Researcher: The target is a GAF domain-containing protein from an Actinomycetes bacterium.

Target sequence: MAGEQVERAAAALEQEQTVSGLLTTACRELVEAFDAGACVVSRVVGDLLVLLAEFSREERPAGLGHEYLISDYPLTAETIAVGEPRAVSLLDESPEPMEAALLRSFGFESLLMVCLPSGESCWGLVEIYANGKAFDEEQGAVAGEIAALTGRRLERIEAS

Starting minibinder: MKKEFYRELRKFVRKFFREIEEGEKDIAYDNLYKLKEKYSGSEDEEDKELASELFRALYLFFQ

The two are predicted to dock like this:
């Protein structure tokens, strides 16, 4: 159930004492909650995204330090600007071409994106990748809750 | 969009993570401090703020 997934993630995140461990644990909890293929977290610095954490069951999407421009990816840019979850799948009738190309290059069929909030901004971007399924609104909400928990723990770690 | 500034940041990030992966942490951090210093006196306040933000992100992440 969604409540159990969020409670399990909260417990795991609370035990983390470093930013690196926290972000990797957030990725693992999301992969397990959705039975996904991989999850990454990237830091937002202006128009730059820098991959800082990943967890995957199989092939990883890109690797630590992978960098790209937000403005090259319209759906990604919208996710960061609005702060609402976005999903895209190669099985959609008309998927956004740039994110679709990204999915093909990484060998995945579906992507769910949510902001990792800290303070009043989108500190980072969470990307969850899967095959054999698309993401729905409930999964977007659960991912958003786990990302919000992650952001709050991040603030406590950085404050200490 | 500041194309030349972002090209420099992207090249820096690729080099930084390559150096970390190769076990050259001292060199990677030395270059991170040089990046911060390079832009600390910039007349472009946005470049200065973004370089500072990248410095904090990479410095704190690997502590």
């Amino acid at each position: 159930m969604a409540g159990e997934q969020v409670e399990r993630a909260a417990a795991a995140l609370e035990q983390e004492q470093t930013v690196s461990g926290l972000l990797t644990t957030a990725c693992r909890e999301l992969v397990e909650a959705f039975d996904a293929g991989a999850c990454v977290v990237s830091r937002v610095v202006g128009d730059l995204l820098v991959l800082l954490a990943e967890f995957s069951r199989e092939e990883r999407p890109a690797g630590l330090g992978h960098e790209y421009l937000i403005s090259d990816y319209p759906l990604t840019a919208e996710t960061i600007a609005v702060g609402e979850p976005r999903a895209v799948s190669l099985l959609d009738e008309s998927p956004e071409p740039m994110e679709a190309a990204l999915l093909r290059s990484f060998g995945f069929e579906s992507l769910l994106m949510v902001c990792l909030p800290s303070g009043e901004s989108c500190w980072g971007l969470v990307e969850i990748y899967a095959n054999g399924k698309a993401f729905d609104e409930e999964q977007g909400a659960v991912a958003g809750e786990i990302a919000a928990l992650t952001g709050r723990r991040l603030e406590r770690i950085e404050a200490s | 969009m500041k194309k030349e500034f972002y090209r420099e940041l992207r090249k820096f990030v690729r080099k930084f993570f390559r150096e970390i992966e190769e076990g050259e942490k001292d060199i990677a951090y030395d270059n991170l401090y040089k990046l911060k210093e390079k832009y600390s006196g910039s007349e472009d306040e946005e470049d200065k703020e973004l370089a500072s933000e990248l410095f904090r992100a990479l410095y704190l992440f690997f502590q």

Modeller: All structures and outcomes here are computed, and none has been measured in an experiment.

Researcher: What does F17L/F61L do? The binder's Phe17, in helix 1, lies against target Val50, Leu64 and Gly65, and its Phe61, in helix 3, against target Ser20 and Leu52.

Modeller: That variant is predicted to bind worse, so the starting design remains the parent sequence. Leu17 keeps only Gly65, and Leu61 only Leu52. Leucine probably covers less surface than the aromatic rings, though the two effects can't be separated.

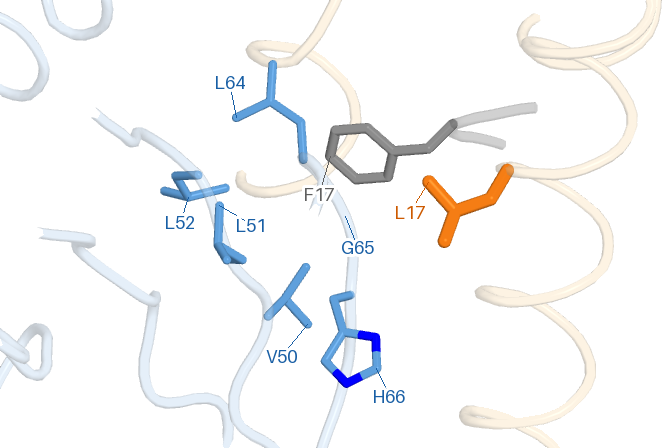
F17L near target Val50, Leu64 and Gly65, with the old side chain gray, the new one orange and target residues blue. These views use one predicted model apiece and draw its polar contacts as dashes; the text counts only contacts that most of the models share.

Researcher: And F61Y alone, at the ring touching target Ser20 and Leu52?

Modeller: Predicted affinity holds steady, and the parent sequence stays. Tyr61 additionally reaches target Val19 and Leu23 and hydrogen-bonds to the Leu52 backbone. Meanwhile, binder Glu53 loses target Arg43 and Val45, which may offset those gains.

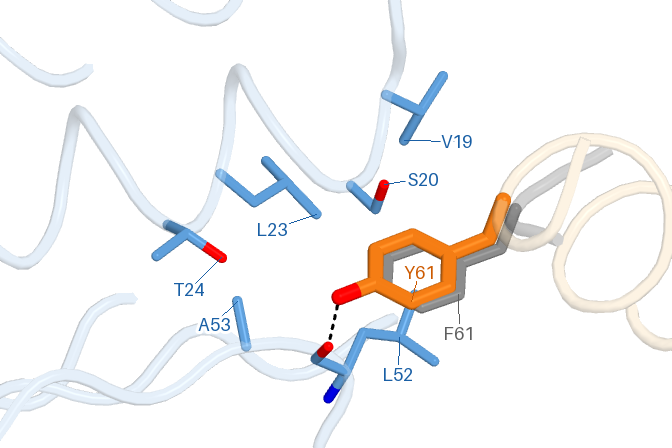
F61Y beside target Val19, Ser20, Leu23 and Leu52.

Researcher: What about V13Q in helix 1, where the valine nestles against target Val50, Gly65 and Glu67?

Modeller: It is expected to be a far weaker binder. Gln13 hydrogen-bonds to the backbone of target Leu49 but leaves Gly65, and binder Phe17 loses Val50 and Leu64. A long polar side chain seems to fit poorly in this snug spot, disturbing its neighbour.

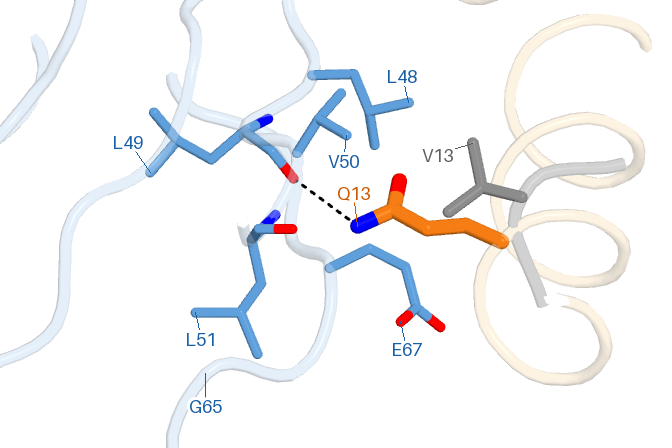
V13Q among target Leu49, Val50, Gly65 and Glu67.

Researcher: E21K reverses a charge in helix 1, where the glutamate has no lasting contact with the target. What happens?

Modeller: The score is essentially level, and the replacement isn't kept. Lys21 forms a hydrogen bond to the backbone of target Leu64. Such a bond at the rim may be worth little, since water can satisfy the same groups.

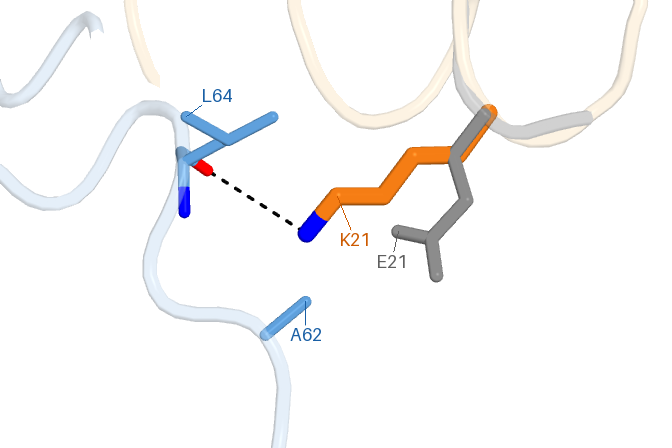
E21K near target Ala62 and Leu64.

Researcher: How does M1H/R10M fare? Binder Met1 is clear of the target, while Arg10, in helix 1, lies along target Leu48, Glu67 and Leu69 and forms a salt bridge with Glu67.

Modeller: Predicted affinity falls sharply. His1 also stays clear, and Met10 touches the same residues as arginine but cannot form the salt bridge. The missing charge is the likely cause, although this pair doesn't isolate it.

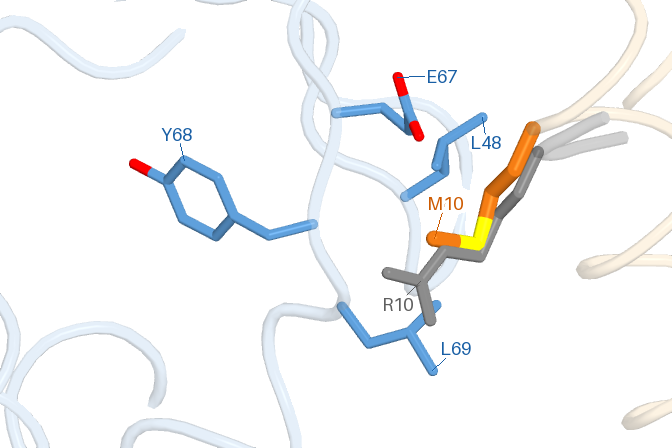
R10M against target Leu48, Glu67 and Leu69.

Researcher: Then what of R10L by itself, replacing that same partner of target Glu67?

Modeller: It is predicted to bind much worse. Leu10 still meets target Leu48, Glu67 and Leu69, but the salt bridge is gone, and binder Tyr6 and Phe17 lose some packing. Hydrophobic contact appears insufficient here. Arginine offers both an aliphatic stem for the leucines and a positive tip for the glutamate.

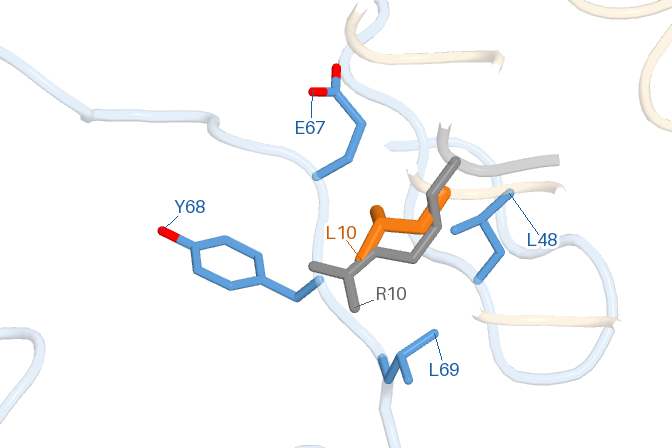
R10L beside target Leu48, Glu67 and Leu69.

Researcher: In helix 3, both leucines replaced in L50A/L54E rest on target Val45. What is the result?

Modeller: The variant is far inferior by the score. It can't be placed reliably on the target, so there are no new contacts to interpret. Shrinking one leucine and charging the other plausibly strips Val45 of its hydrophobic cover, but either could be responsible.

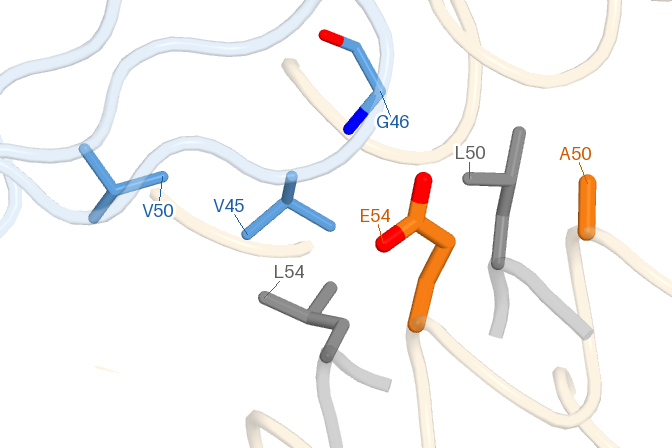
L50A and L54E with target Val45, Gly46 and Val50.

Researcher: Suppose that leucine at binder position 50, touching target Val45, takes the single replacement L50M?

Modeller: It is predicted to bind about as well, and the parent sequence is unchanged. Met50 keeps the Val45 contact, suggesting that another sizeable hydrophobic side chain can do the same job.

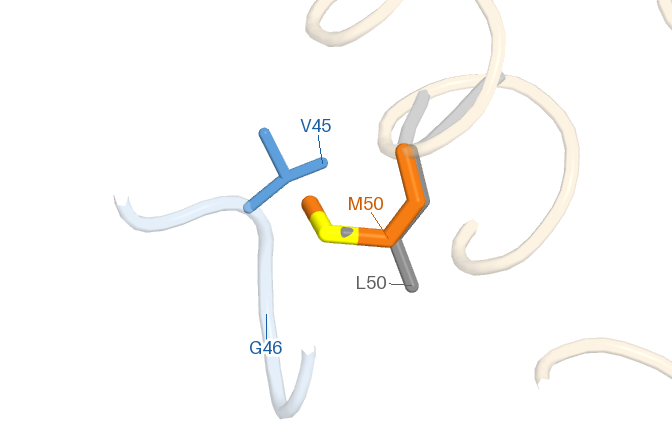
L50M next to target Val45 and Gly46.

Researcher: What about R10D/F17L? The arginine pairs with target Glu67, and the phenylalanine covers target Val50, Leu64 and Gly65.

Modeller: A much weaker binder is expected. It sits differently on the target, with Asp10 only grazing Leu48 and Glu67, and Leu17 only brushing Leu51. Aspartate probably repels Glu67, and the lost ring may add to the damage. A new salt bridge from binder Lys3 to target Asp72 doesn't make up for it.

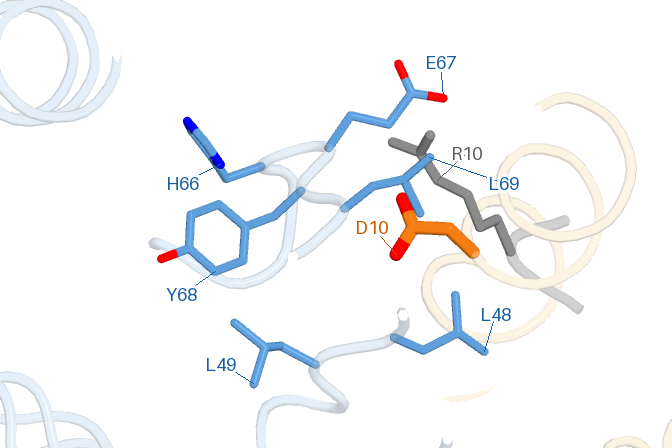
R10D near target Leu48, Glu67 and Leu69.

Researcher: And R10V/F17M, at those same positions facing target Glu67 and Val50?

Modeller: Here predicted affinity falls steeply. Val10 reaches only target Leu48, and Met17 makes just glancing contacts. Binder Arg14 also trades its salt bridge with Glu67 for a backbone hydrogen bond. Leaving that glutamate without either charged partner is a likely cause, though methionine's share is unknown.

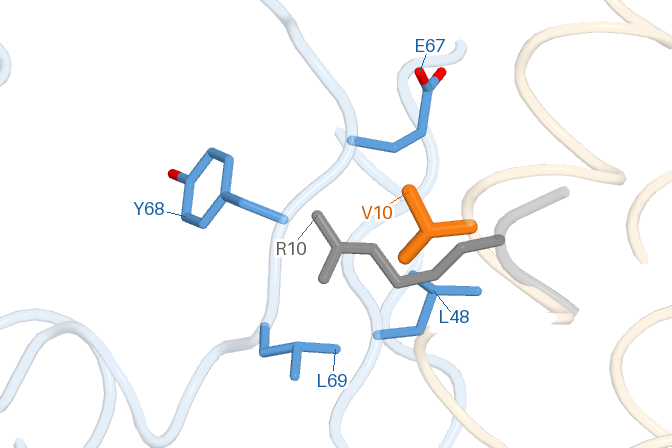
R10V with target Leu48, Glu67 and Leu69.

Researcher: What does E53H do in helix 3? The glutamate forms a salt bridge with target Arg43 and leans on Val45.

Modeller: Predicted affinity hardly moves, so the parent sequence stands. His53 only skims Arg43. This salt bridge seems dispensable, unlike the one made by binder Arg10.

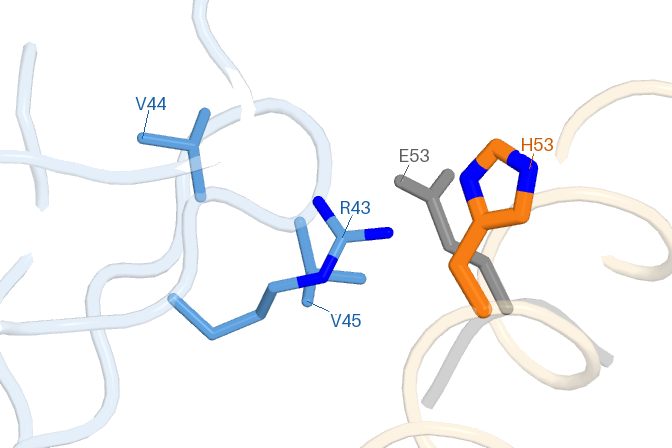
E53H beside target Arg43 and Val45.

Researcher: How about L50I/E53T? Both original residues touch target Val45, and the glutamate also pairs with Arg43.

Modeller: This variant is predicted to bind better and becomes the parent sequence. Ile50 contacts target Val45 and Gly46, while Thr53 keeps Val45 without the salt bridge. These beta-branched side chains may fit more closely around the valine, but neither can be credited alone.

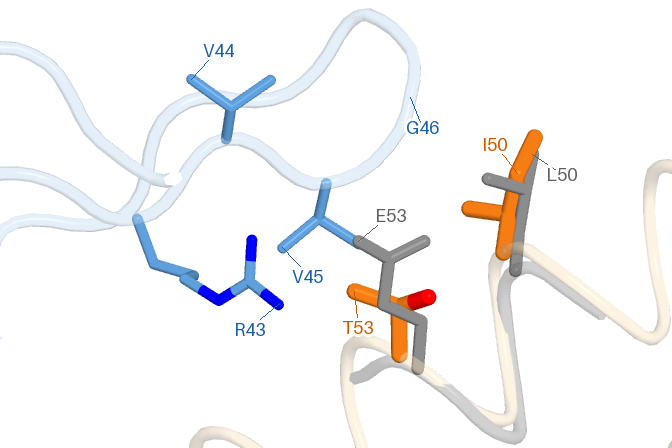
L50I and E53T around target Arg43, Val45 and Gly46.

Researcher: On that background, what of L9Y/A57P? Binder Leu9, in helix 1, just brushes target Leu48, and Ala57, in helix 3, touches target Arg43.

Modeller: By the score, it is greatly inferior. The binder settles in a different position, with Tyr9 on target Val45 and Val50 and Pro57 on Trp123, while binder Tyr6 and Arg10 both lose Leu69. Proline may distort helix 3, or the bulky tyrosine may wedge the interface out of place.

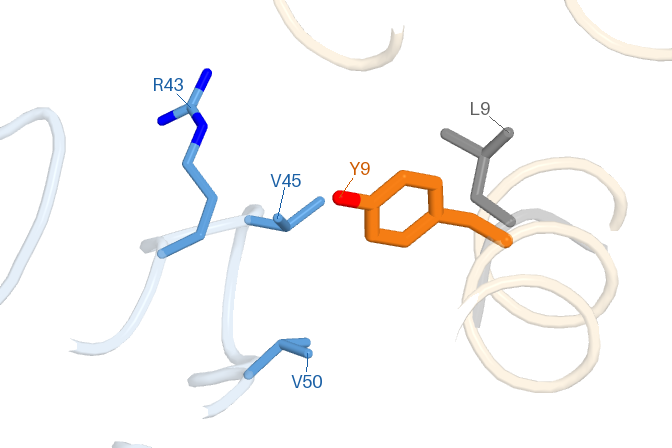
L9Y with target Arg43, Val45 and Val50, the old binder superimposed on the new pose.

Researcher: What happens with L60T in helix 3, where the leucine makes only faint contact with target Glu158?

Modeller: Binding is predicted to be much the same, and leucine stays. Thr60 has no persistent target contact. The leucine apparently contributes little, so there is little to lose.

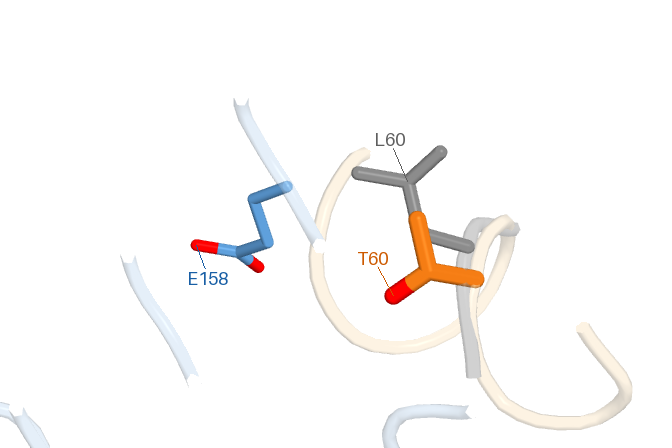
L60T near target Glu158.

Researcher: Consider Y6M/R14K in helix 1. Tyr6 touches target Gly46, Asp47, Leu48 and Leu69 and hydrogen-bonds to the Asp47 backbone. Arg14 lies against target Glu67 in a salt bridge.

Modeller: The score shows no real difference, and neither replacement is carried forward. Met6 retains Asp47 and Leu48 without the hydrogen bond, while Lys14 preserves the salt bridge. Keeping some packing at one position and the positive charge at the other may be enough.

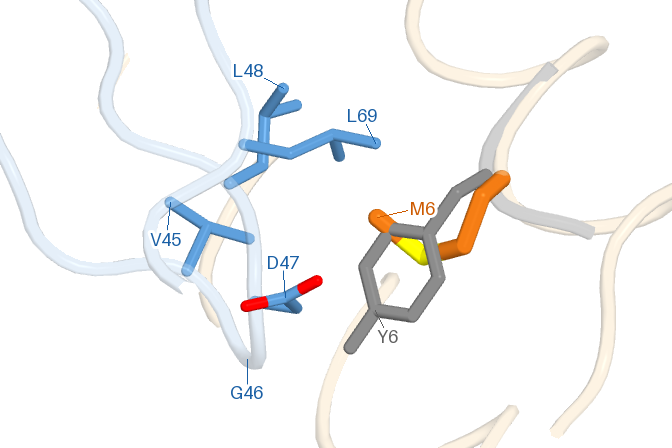
Y6M beside target Gly46, Asp47, Leu48 and Leu69.

Researcher: And Y6I/A57K, replacing that tyrosine at target Asp47 and Leu48, along with the alanine next to target Arg43?

Modeller: It is expected to be a far weaker binder. No dependable binding arrangement emerges, so contacts can't explain the loss. Lysine could crowd and repel Arg43, and isoleucine may lack the reach of tyrosine or methionine, but both are conjectures.

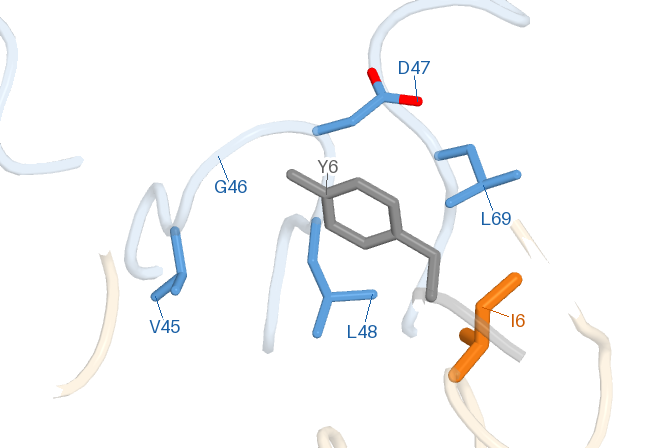
Y6I with target Asp47, Leu48 and Leu69.

Researcher: What about L60I, at the binder leucine that grazes target Glu158?

Modeller: Predicted affinity rises, and this becomes the parent sequence. Ile60 lies against target Val19 and Leu52, while binder Phe61 gives up Val19, Ser20 and Leu23. Isoleucine's shape seems to suit this hydrophobic patch better than leucine's. Threonine branches similarly but gives no gain, perhaps because it is smaller and polar.

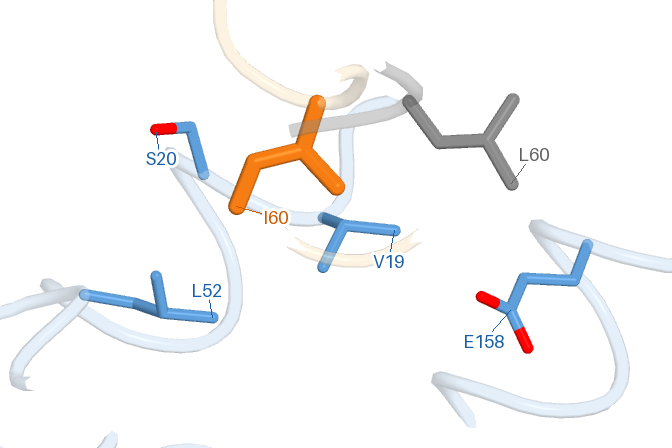
L60I among target Val19, Ser20, Leu52 and Glu158.

Researcher: What does F17M do alone, replacing the ring on target Val50, Leu64 and Gly65?

Modeller: The variant is comparable by the score, so phenylalanine stays. Met17 contacts target His66 instead, as do binder Val13 and Glu21, which may compensate. That tolerance points to R10V as the main problem in R10V/F17M, although the parent sequence differs.

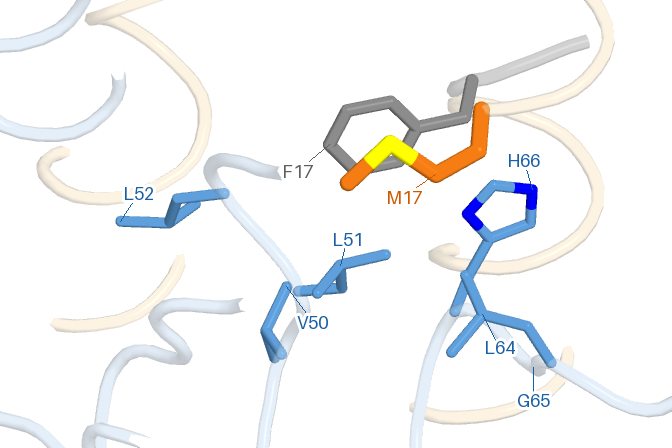
F17M near target Val50, Leu64, Gly65 and His66.

Researcher: Which design is best overall?

Modeller: The one carrying L50I/E53T/L60I. It is predicted to bind far better than the starting design, with a confidently modelled interface.

Final sequence: MKKEFYRELRKFVRKFFREIEEGEKDIAYDNLYKLKEKYSGSEDEEDKEIASTLFRALYIFFQ

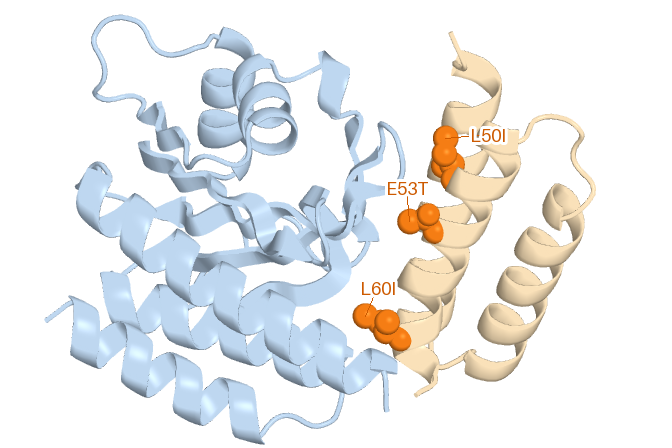
The final complex, with the target pale blue, the binder pale orange and the side chains that differ from the start as orange spheres.

Researcher: So what does this target want from a binder?

Modeller: On helix 1, the predictions favor Arg10, pairing with target Glu67 while lying across Leu48 and Leu69. Every variant without it is predicted to bind much worse. They also favor compact, nonpolar Val13 against target Val50 and Gly65, and a large hydrophobic residue at binder position 17, either phenylalanine or methionine. Tyr6 and Arg14 support this face, with methionine and lysine tolerated there as a pair.

On helix 3, they favor hydrophobic cover for target Val45 from Ile50 and Leu54, with Thr53 alongside. Ile60 suits target Val19 and Leu52, and an aromatic residue at binder position 61 also covers Leu52. The salt bridge to target Arg43 appears optional, and extra hydrogen bonds alone bring no predicted gain.

They argue against neutral or acidic residues at binder position 10, glutamine at 13, and stripping the cover from target Val45. Proline or lysine in place of binder Ala57 also looks risky, though each appears only alongside another replacement.